# Mutating a minibinder against phosphoribosylanthranilate isomerase

The target is phosphoribosylanthranilate isomerase from Prevotella.

Target sequence: MIIKRCGTRDAKNVCELMEFGINWIGFDFRLNSPNFVRQISSRAGIIPDYGSRAAALGKEIEKNGFMNESSLQRFGVFADDMPQNIVTRVVNFKLDVVQLDGEESSIMINNLRSTLDPDIHAGIKIMKTLLIRSVDDLKLAQEYEGIVDYFLFKLGNIDAGLAAIKTYKGNTHFIIGNVEQEYLDQIKNFKHPMLLGVDIDNCTDVKVAVQTLAE

Starting binder sequence: MPKWLVEMAEKIGLGKNEEFKELLKEVDELWEKVKNNPEDKEAKKKFKEFVEKLDNLFDKYLEEQ

Here is the predicted structure of the unmutated complex.
């Protein structure tokens, strides 16, 4: 099961998450977020420079099991932001995935992908966040089928949300979000053919959360 | 360019730097080309390069403070 966590604002925290085996790491670019990344550049000490060092030595990054840059996926989190701002962040932070938490339309997403792939960032992925409170909310996914690479299904309520997500019949891989620490056992036992993992932004003890999900 | 970035540049005195002002203008102009013509690979390449230059200038200026 893939584990994702956002809210990283410095290189030490990125390294700590990778050491826990968290390879989907998010940077929050929403202005109202307490974790908003003010830096314009990743070189201002947010992302470790292990890949550049290994490349300079003529090596792939061969890691102890904690820091595998080839498996690292960098997410940028946006909500209803201007496309120029999104593209600028993709360039400056070498983002692998654009996560869209707003009311972004499929038309906006198609245009954004066309702008980015391949000339600015070949293979860029797009994640669309949907709030799932009931089965009716899953109808919103229809607009994005074949358009986005991932959904982030944020649960409005753990029991109702999981019951709703169980009925998802689309072809887009998803992760489950908005999960409090005490509910991780339910997520670990949840099965769906399109489920990739869990977003642990709402978990306070990251190490315990990873251990729970591994068991 | 985002308002928060321009405000940050003003706060630290970078907003008066002529190279910074020129790069901002060029990035915005390149964005209009990219937005209006998604097949323009050269404009996309230049946009990426100039965004990287702006990033480098920002970092260099902060180091000198």
């Amino acid at each position: 099961m893939i584990i994702k966590r956002c809210g990283t604002r410095d290189a030490k925290n990125v390294c700590e998450l990778m050491e826990f085996g968290i390879n989907w790491i998010g940077f929050d670019f929403r202005l109202n977020s307490p974790n908003f990344v003010r830096q314009i550049s990743s070189r201002a000490g947010i992302i470790p420079d292990y890949g550049s060092r290994a490349a300079a030595l003529g090596k792939e990054i061969e890691k102890n099991g904690f820091m595998n840059e080839s498996s690292l996926q960098r997410f940028g989190v946006f909500a209803d932001d201007m496309p120029q701002n999104i593209v600028t962040r993709v360039v400056n932070f070498k983002l692998d995935v654009v996560q869209l938490d707003g009311e972004e339309s499929s038309i906006m997403i198609n245009n954004l992908r066309s702008t980015l792939d391949p000339d600015i960032h070949a293979g860029i992925k797009i994640m669309k966040t949907l709030l799932i409170r009931s089965v009716d909310d899953l109808k919103l996914a229809q607009e994005y089928e074949g358009i986005v690479d991932y959904f982030l299904f944020k649960l409005g309520n753990i029991d109702a949300g999981l019951a709703a997500i169980k009925t998802y019949k689309g072809n887009t891989h998803f992760i489950i979000g908005n999960v409090e620490q005490e509910y991780l056992d339910q997520i670990k036992n949840f099965k769906h053919p399109m489920l990739l993992g869990v977003d642990i932004d709402n978990c306070t003890d990251v190490k315990v959360a990873v251990q729970t999900l591994a068991e | 360019m985002p308002k928060w970035l321009v405000e940050m540049a003003e706060k630290i005195g970078l907003g008066k730097n002529e190279e910074f002002k020129e790069l901002l203008k060029e990035v915005d102009e390149l964005w209009e080309k990219v937005k209006n013509n998604p097949e323009d690979k050269e404009a996309k390449k230049k946009f990426k390069e100039f965004v990287e230059k702006l990033d480098n200038l920002f970092d260099k200026y902060l180091e000198e403070q």

All structures and binding outcomes here are computed predictions, with no experiment behind them.

## Trial 1

The binder's Trp31 rests against target Pro83, Gln84, Val87 and Thr115. Its Lys44 forms a salt bridge with target Asp119 and hydrogen bonds to the backbone of Ser114 and Thr115. Does mutating Trp31 to Gln and Lys44 to Leu affect binding?

Prediction: It seems to: binding weakens sharply, and the starting design stays.

The variant has no reliable modelled placement on the target. Losing an aromatic surface or a charged anchor could each be responsible.

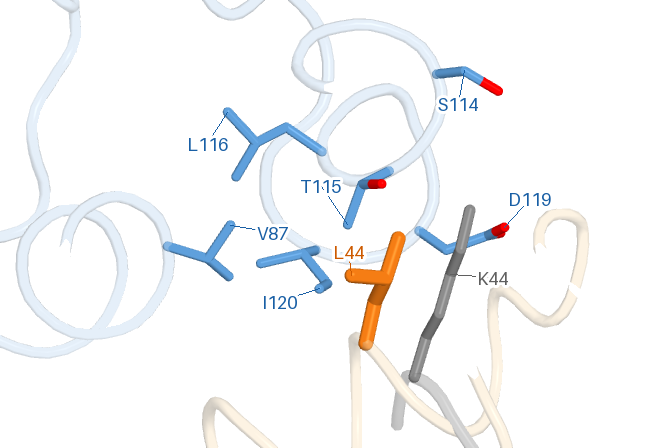
Lys44 to Leu, overlaid on the earlier pose near target Ser114, Thr115 and Asp119, with the old side chain gray, the new one orange and target residues blue. Only one of the repeated predictions is pictured each time, with dashes for its possible hydrogen bonds; only those that persist from model to model count as bonds in the text.

## Trial 2

Binder Leu54 grazes target Ile40, while binder Asp55 hydrogen bonds to Ser41, touches Asn92 and pairs with Arg43. Should Leu54 to Gly with Asp55 to Thr be avoided?

Prediction: Not necessarily; the pair is about neutral, though it is not kept.

Gly54 makes no lasting contact. Thr55 lies against target Ile40 and Ser41 and hydrogen bonds to Asn92, which may offset the lost salt bridge.

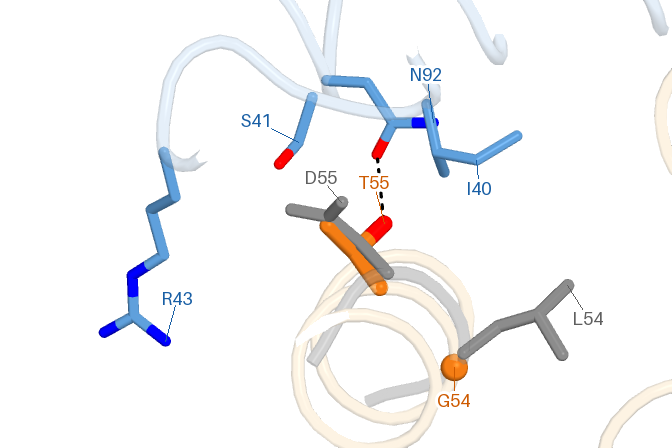
Leu54 to Gly and Asp55 to Thr, with target Ile40, Ser41, Arg43 and Asn92.

## Trial 3

Val27, in the binder's second helix, only brushes target Gln84. Does Val27 to Ile strengthen or weaken the complex?

Prediction: It strengthens it, and this becomes the best design so far.

Ile27 touches Gln84 just as lightly, so the contacts do not explain the gain.

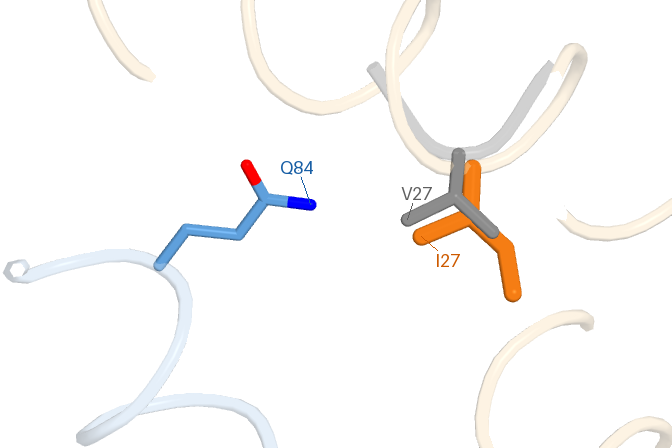
Val27 to Ile beside target Gln84.

## Trial 4

In the binder's third helix, Phe58 leans on target Ile40, and Leu62 has no stable target partner. What do Phe58 to Lys and Leu62 to Arg do to the strength of the complex?

Prediction: They weaken it greatly, and both are discarded.

No dependable bound arrangement emerges. Trading hydrophobic side chains for positive ones may uncover target Ile40 and repel Arg43, though neither mutation is tested alone.

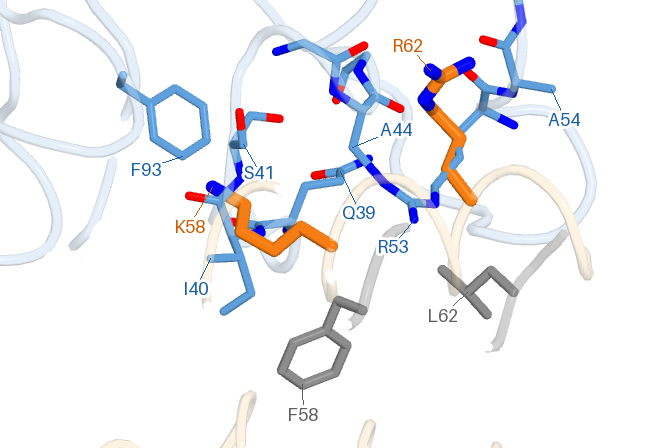
Phe58 to Lys and Leu62 to Arg, overlaid on the earlier pose near target Ile40, Arg43 and Ala44.

## Trial 5

Binder Met8 contacts target Arg38, binder Asp55 hydrogen bonds to Ser41 and touches Asn92, and binder Leu62 lacks a steady partner. Does combining Met8 to Leu, Asp55 to Lys and Leu62 to Ile affect binding?

Prediction: It seems to: binding improves, and all three are carried forward.

Ile62 now meets target Ala44, while Leu8 only skims Arg38. Lys55 still touches Ser41 and Asn92 but puts a positive charge near Arg43, which loses its hydrogen bond to binder Asn56. The new hydrophobic contact may outweigh these costs, but no single mutation can be credited.

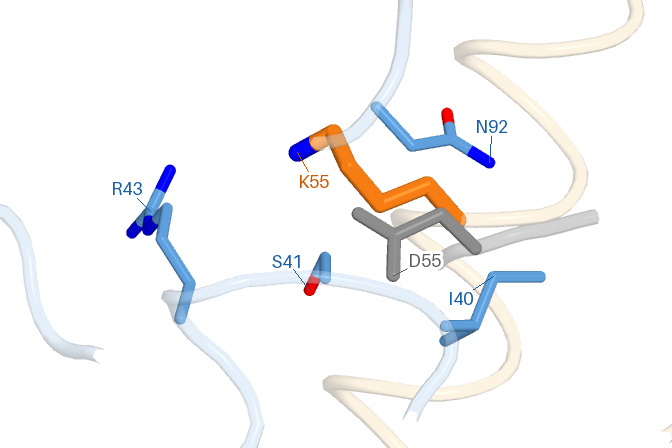
Asp55 to Lys, with target Ile40, Ser41, Arg43 and Asn92.

## Trial 6

Binder Met1 just reaches target Gln84, and Lys35, in the binder's second helix, makes no consistent contact. Should Met1 to Ser with Lys35 to Trp be avoided?

Prediction: No, the pair boosts binding and joins the best design so far.

Ser1 has no regular partner. Trp35 settles against target Pro83, Asn111, Leu112 and Thr115, and binder Pro38 reaches Ser114, although binder Phe47 and Val51 lose some contact. The broad indole ring covering a partly hydrophobic patch is a plausible explanation, but this trial does not isolate it.

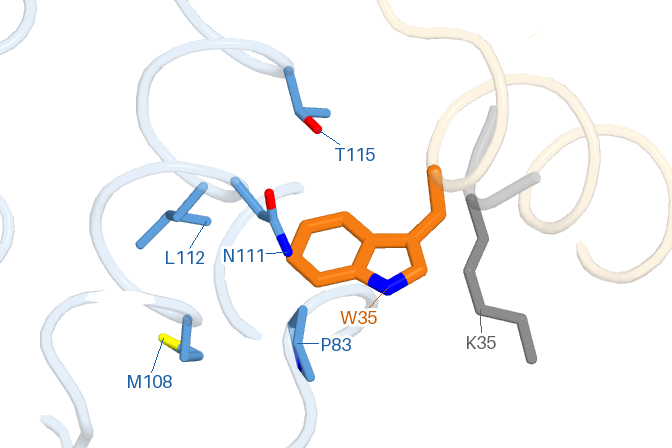
Lys35 to Trp, with target Pro83, Met108, Asn111, Leu112 and Thr115.

## Trial 7

Binder Trp31 sits among target Pro83, Gln84, Val87 and Thr115. Does Trp31 to Tyr strengthen or weaken the complex?

Prediction: It weakens it severely, so Trp31 stays.

The binder can no longer be placed with confidence. An aromatic ring alone appears insufficient here, perhaps because tyrosine pushes a polar hydroxyl into a largely nonpolar site.

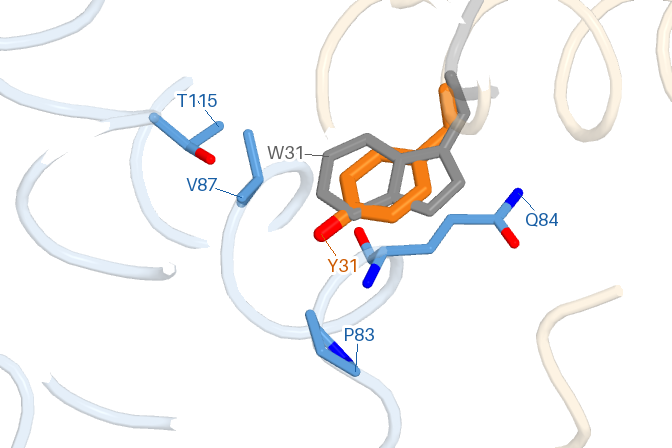
Trp31 to Tyr, with target Pro83, Gln84, Val87 and Thr115.

## Trial 8

Lys41, early in the binder's third helix, forms a salt bridge with target Asp119. What does Lys41 to Arg do to the strength of the complex?

Prediction: Nothing notable, and Lys41 remains.

Arg41 makes the same salt bridge, suggesting that either positive side chain serves. Binder Phe47 and Val51 regain contact with target Val87 and Thr88, without evident benefit.

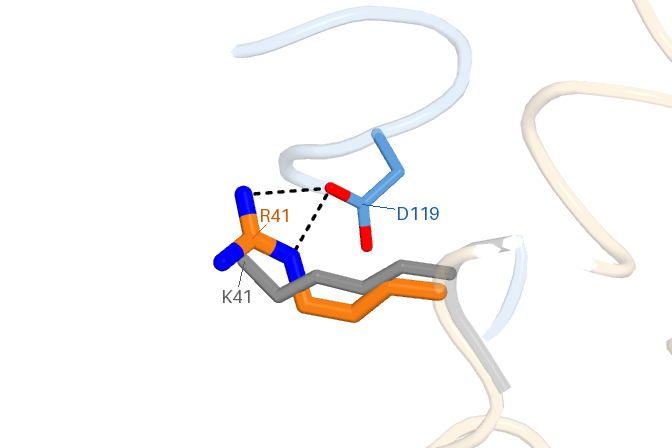
Lys41 to Arg beside target Asp119.

## Trial 9

Binder Leu8 lightly touches target Arg38, while binder Trp31 spans Pro83, Gln84, Val87 and Thr115. Do Leu8 to Tyr and Trp31 to Phe affect binding?

Prediction: They seem to: binding weakens, and neither is kept.

Tyr8 reaches target Ile40, but binder Trp4 loses Arg38 and Gln39. The smaller Phe31 falls short of target Thr115. Either crowding around Trp4 or reduced coverage at position 31 could contribute.

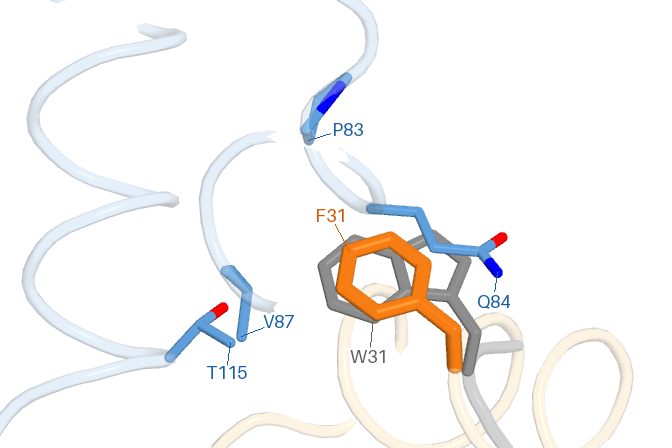
Trp31 to Phe, with target Pro83, Gln84, Val87 and Thr115.

## Trial 10

Binder Trp4 covers target Leu31, Phe36, Arg38, Gln39, Ile40 and Arg89. Binder Val34 grazes Thr115, and binder Lys41 pairs with Asp119. Should the combination of Trp4 to Val, Val34 to Ala and Lys41 to Arg be avoided?

Prediction: Not necessarily; it is roughly neutral, and the best design so far stands.

Val4 retains only target Phe36, while Ala34 and Arg41 keep their predecessors' contacts. Binder Lys44 loses its salt bridge. New contacts from binder Leu8 to Ile40 and binder Lys45 to Asp119 may compensate. A residue that touches much of the target can apparently still be replaceable.

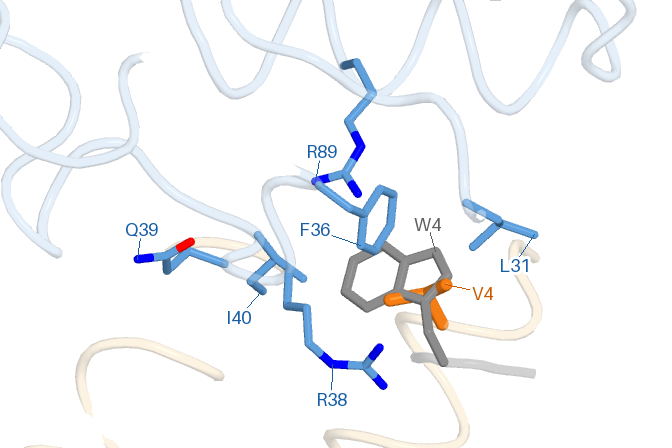
Trp4 to Val, with target Leu31, Phe36, Arg38, Gln39, Ile40 and Arg89.

## Trial 11

Binder Lys55 lies along target Ser41 and Asn92. Does Lys55 to Glu strengthen or weaken the complex?

Prediction: It does neither, so Lys55 stays.

Glu55 gains a salt bridge with target Arg43 and hydrogen bonds to Ser41 and the Ser42 backbone. These bonds may only repay the cost of stripping water from the polar groups.

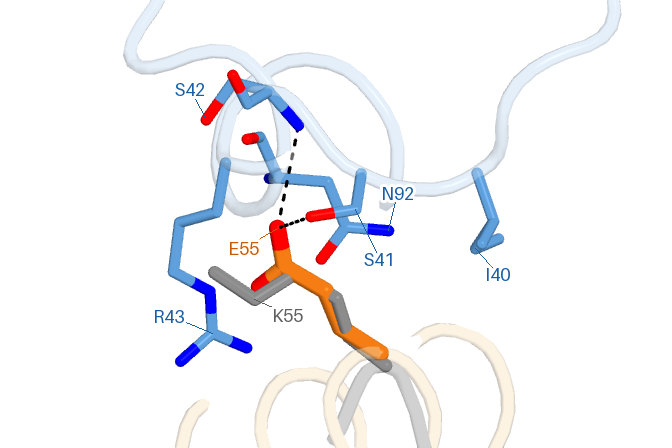
Lys55 to Glu, with target Ser41, Ser42, Arg43 and Asn92.

## Trial 12

Binder Lys48 rests on target Val91 and hydrogen bonds to the backbone of Ile120. What does Lys48 to Leu do to the strength of the complex?

Prediction: Nothing notable, and it is not adopted.

Leu48 touches both Val91 and Ile120. This hydrophobic fit may balance the lost hydrogen bond and the contacts shed by binder Lys41, Val51 and Lys55.

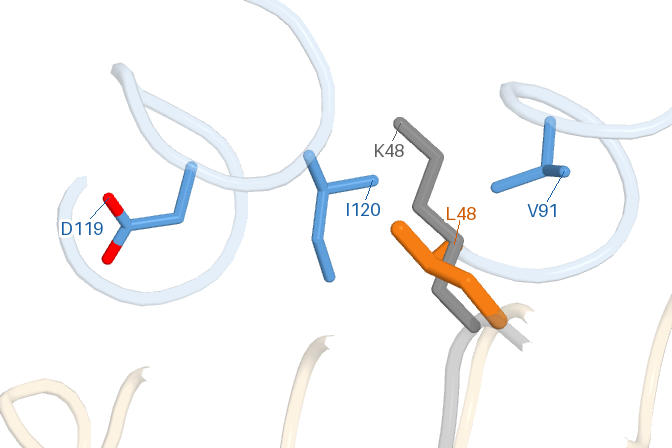
Lys48 to Leu, with target Val91, Asp119 and Ile120.

## Trial 13

Binder Lys3 has no lasting target contact, binder Trp31 meets Pro83, Gln84, Val87 and Thr115, and binder Phe58 covers Ile40. Do Lys3 to Asp, Trp31 to Phe and Phe58 to Met affect binding?

Prediction: They seem to: binding weakens, and all three are dropped.

Asp3 remains unengaged, Met58 keeps target Ile40, and Phe31 loses Thr115. Binder Trp4 again slips from Arg38 and Gln39, and binder Asp59 no longer lies against Arg43. Several small losses may add up.

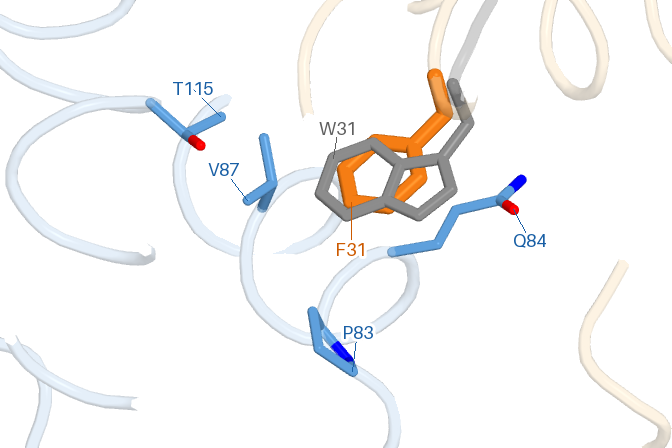
Trp31 to Phe beside target Pro83, Gln84, Val87 and Thr115.

## Trial 14

Binder Trp31 contacts target Pro83, Gln84, Val87 and Thr115, and binder Lys55 contacts Ser41 and Asn92. Should Trp31 to Phe with Lys55 to Gln be avoided?

Prediction: Not necessarily; binding is about the same, and the pair is not carried forward.

Phe31 again misses target Thr115, and Gln55 keeps only Ser41. Binder Trp35 gains a backbone hydrogen bond with Asn111, while binder Asp59 loses its bond to Ser41. Phenylalanine seems tolerable in this setting, so the declines in trials 9 and 13 cannot be assigned to it alone.

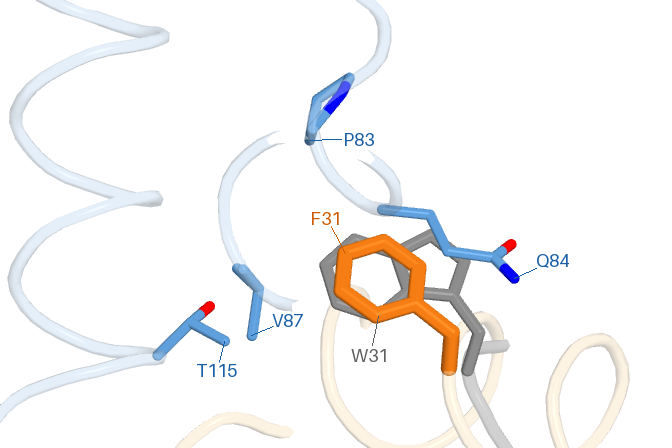
Trp31 to Phe among target Pro83, Gln84, Val87 and Thr115.

## Trial 15

Binder Trp35 lies across target Pro83, Asn111, Leu112 and Thr115, and binder Phe58 touches Ile40. Do Trp35 to Phe and Phe58 to Met strengthen or weaken the complex?

Prediction: They weaken it greatly, and neither is kept.

Met58 still reaches target Ile40, but Phe35 holds no stable contact, and binder Pro38 loses Ser114. This points to the smaller ring at position 35, although Met58 also appears in trial 13 and may share the blame.

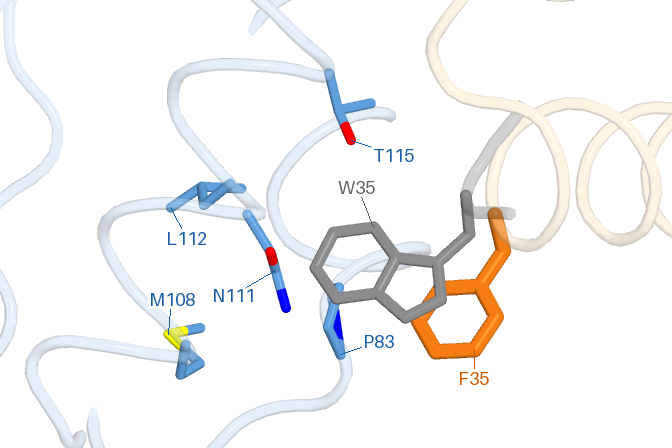
Trp35 to Phe, with target Pro83, Met108, Asn111, Leu112 and Thr115.

## The final design

The best design overall comes from trial 6. It carries Met1 to Ser, Met8 to Leu, Val27 to Ile, Lys35 to Trp, Asp55 to Lys and Leu62 to Ile. Its interface is modelled with confidence, and it is predicted to bind far better than the starting design.

Final sequence: SPKWLVELAEKIGLGKNEEFKELLKEIDELWEKVWNNPEDKEAKKKFKEFVEKLKNLFDKYIEEQ

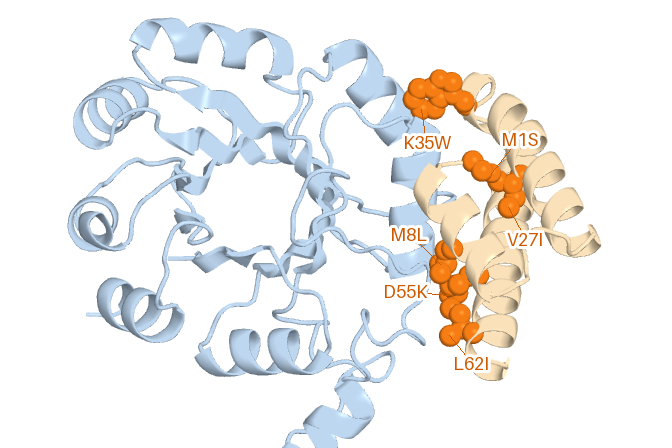
The final complex, with the target pale blue, the binder pale orange and side chains that differ from the start as orange spheres.

## What this target wants from a binder

The predictions favor tryptophan at binder positions 31 and 35, covering the target's helical surface around Pro83, Val87, Leu112 and Thr115. They also favor isoleucine over valine at position 27, for reasons the contacts leave unclear.

Along the binder's third helix, the favored design sets positive side chains at 41 and 44 against target Asp119, positions 48, 51 and 52 against Val91, and hydrophobic Phe58 against Ile40. Its acidic Asp59 and Glu63 pair with target Arg43. Other choices look flexible: binder position 41 accepts lysine or arginine, 48 lysine or leucine, and 55 several polar side chains of either charge. Even Trp4 can shrink in the combination tried.

The predictions argue against tyrosine at binder position 31. With less certainty about individual causes, they also disfavor glutamine at 31 with leucine at 44, phenylalanine at 35 with methionine at 58, and positive charges at 58 and 62. Keeping broad nonpolar coverage is expected to matter more here than adding a salt bridge.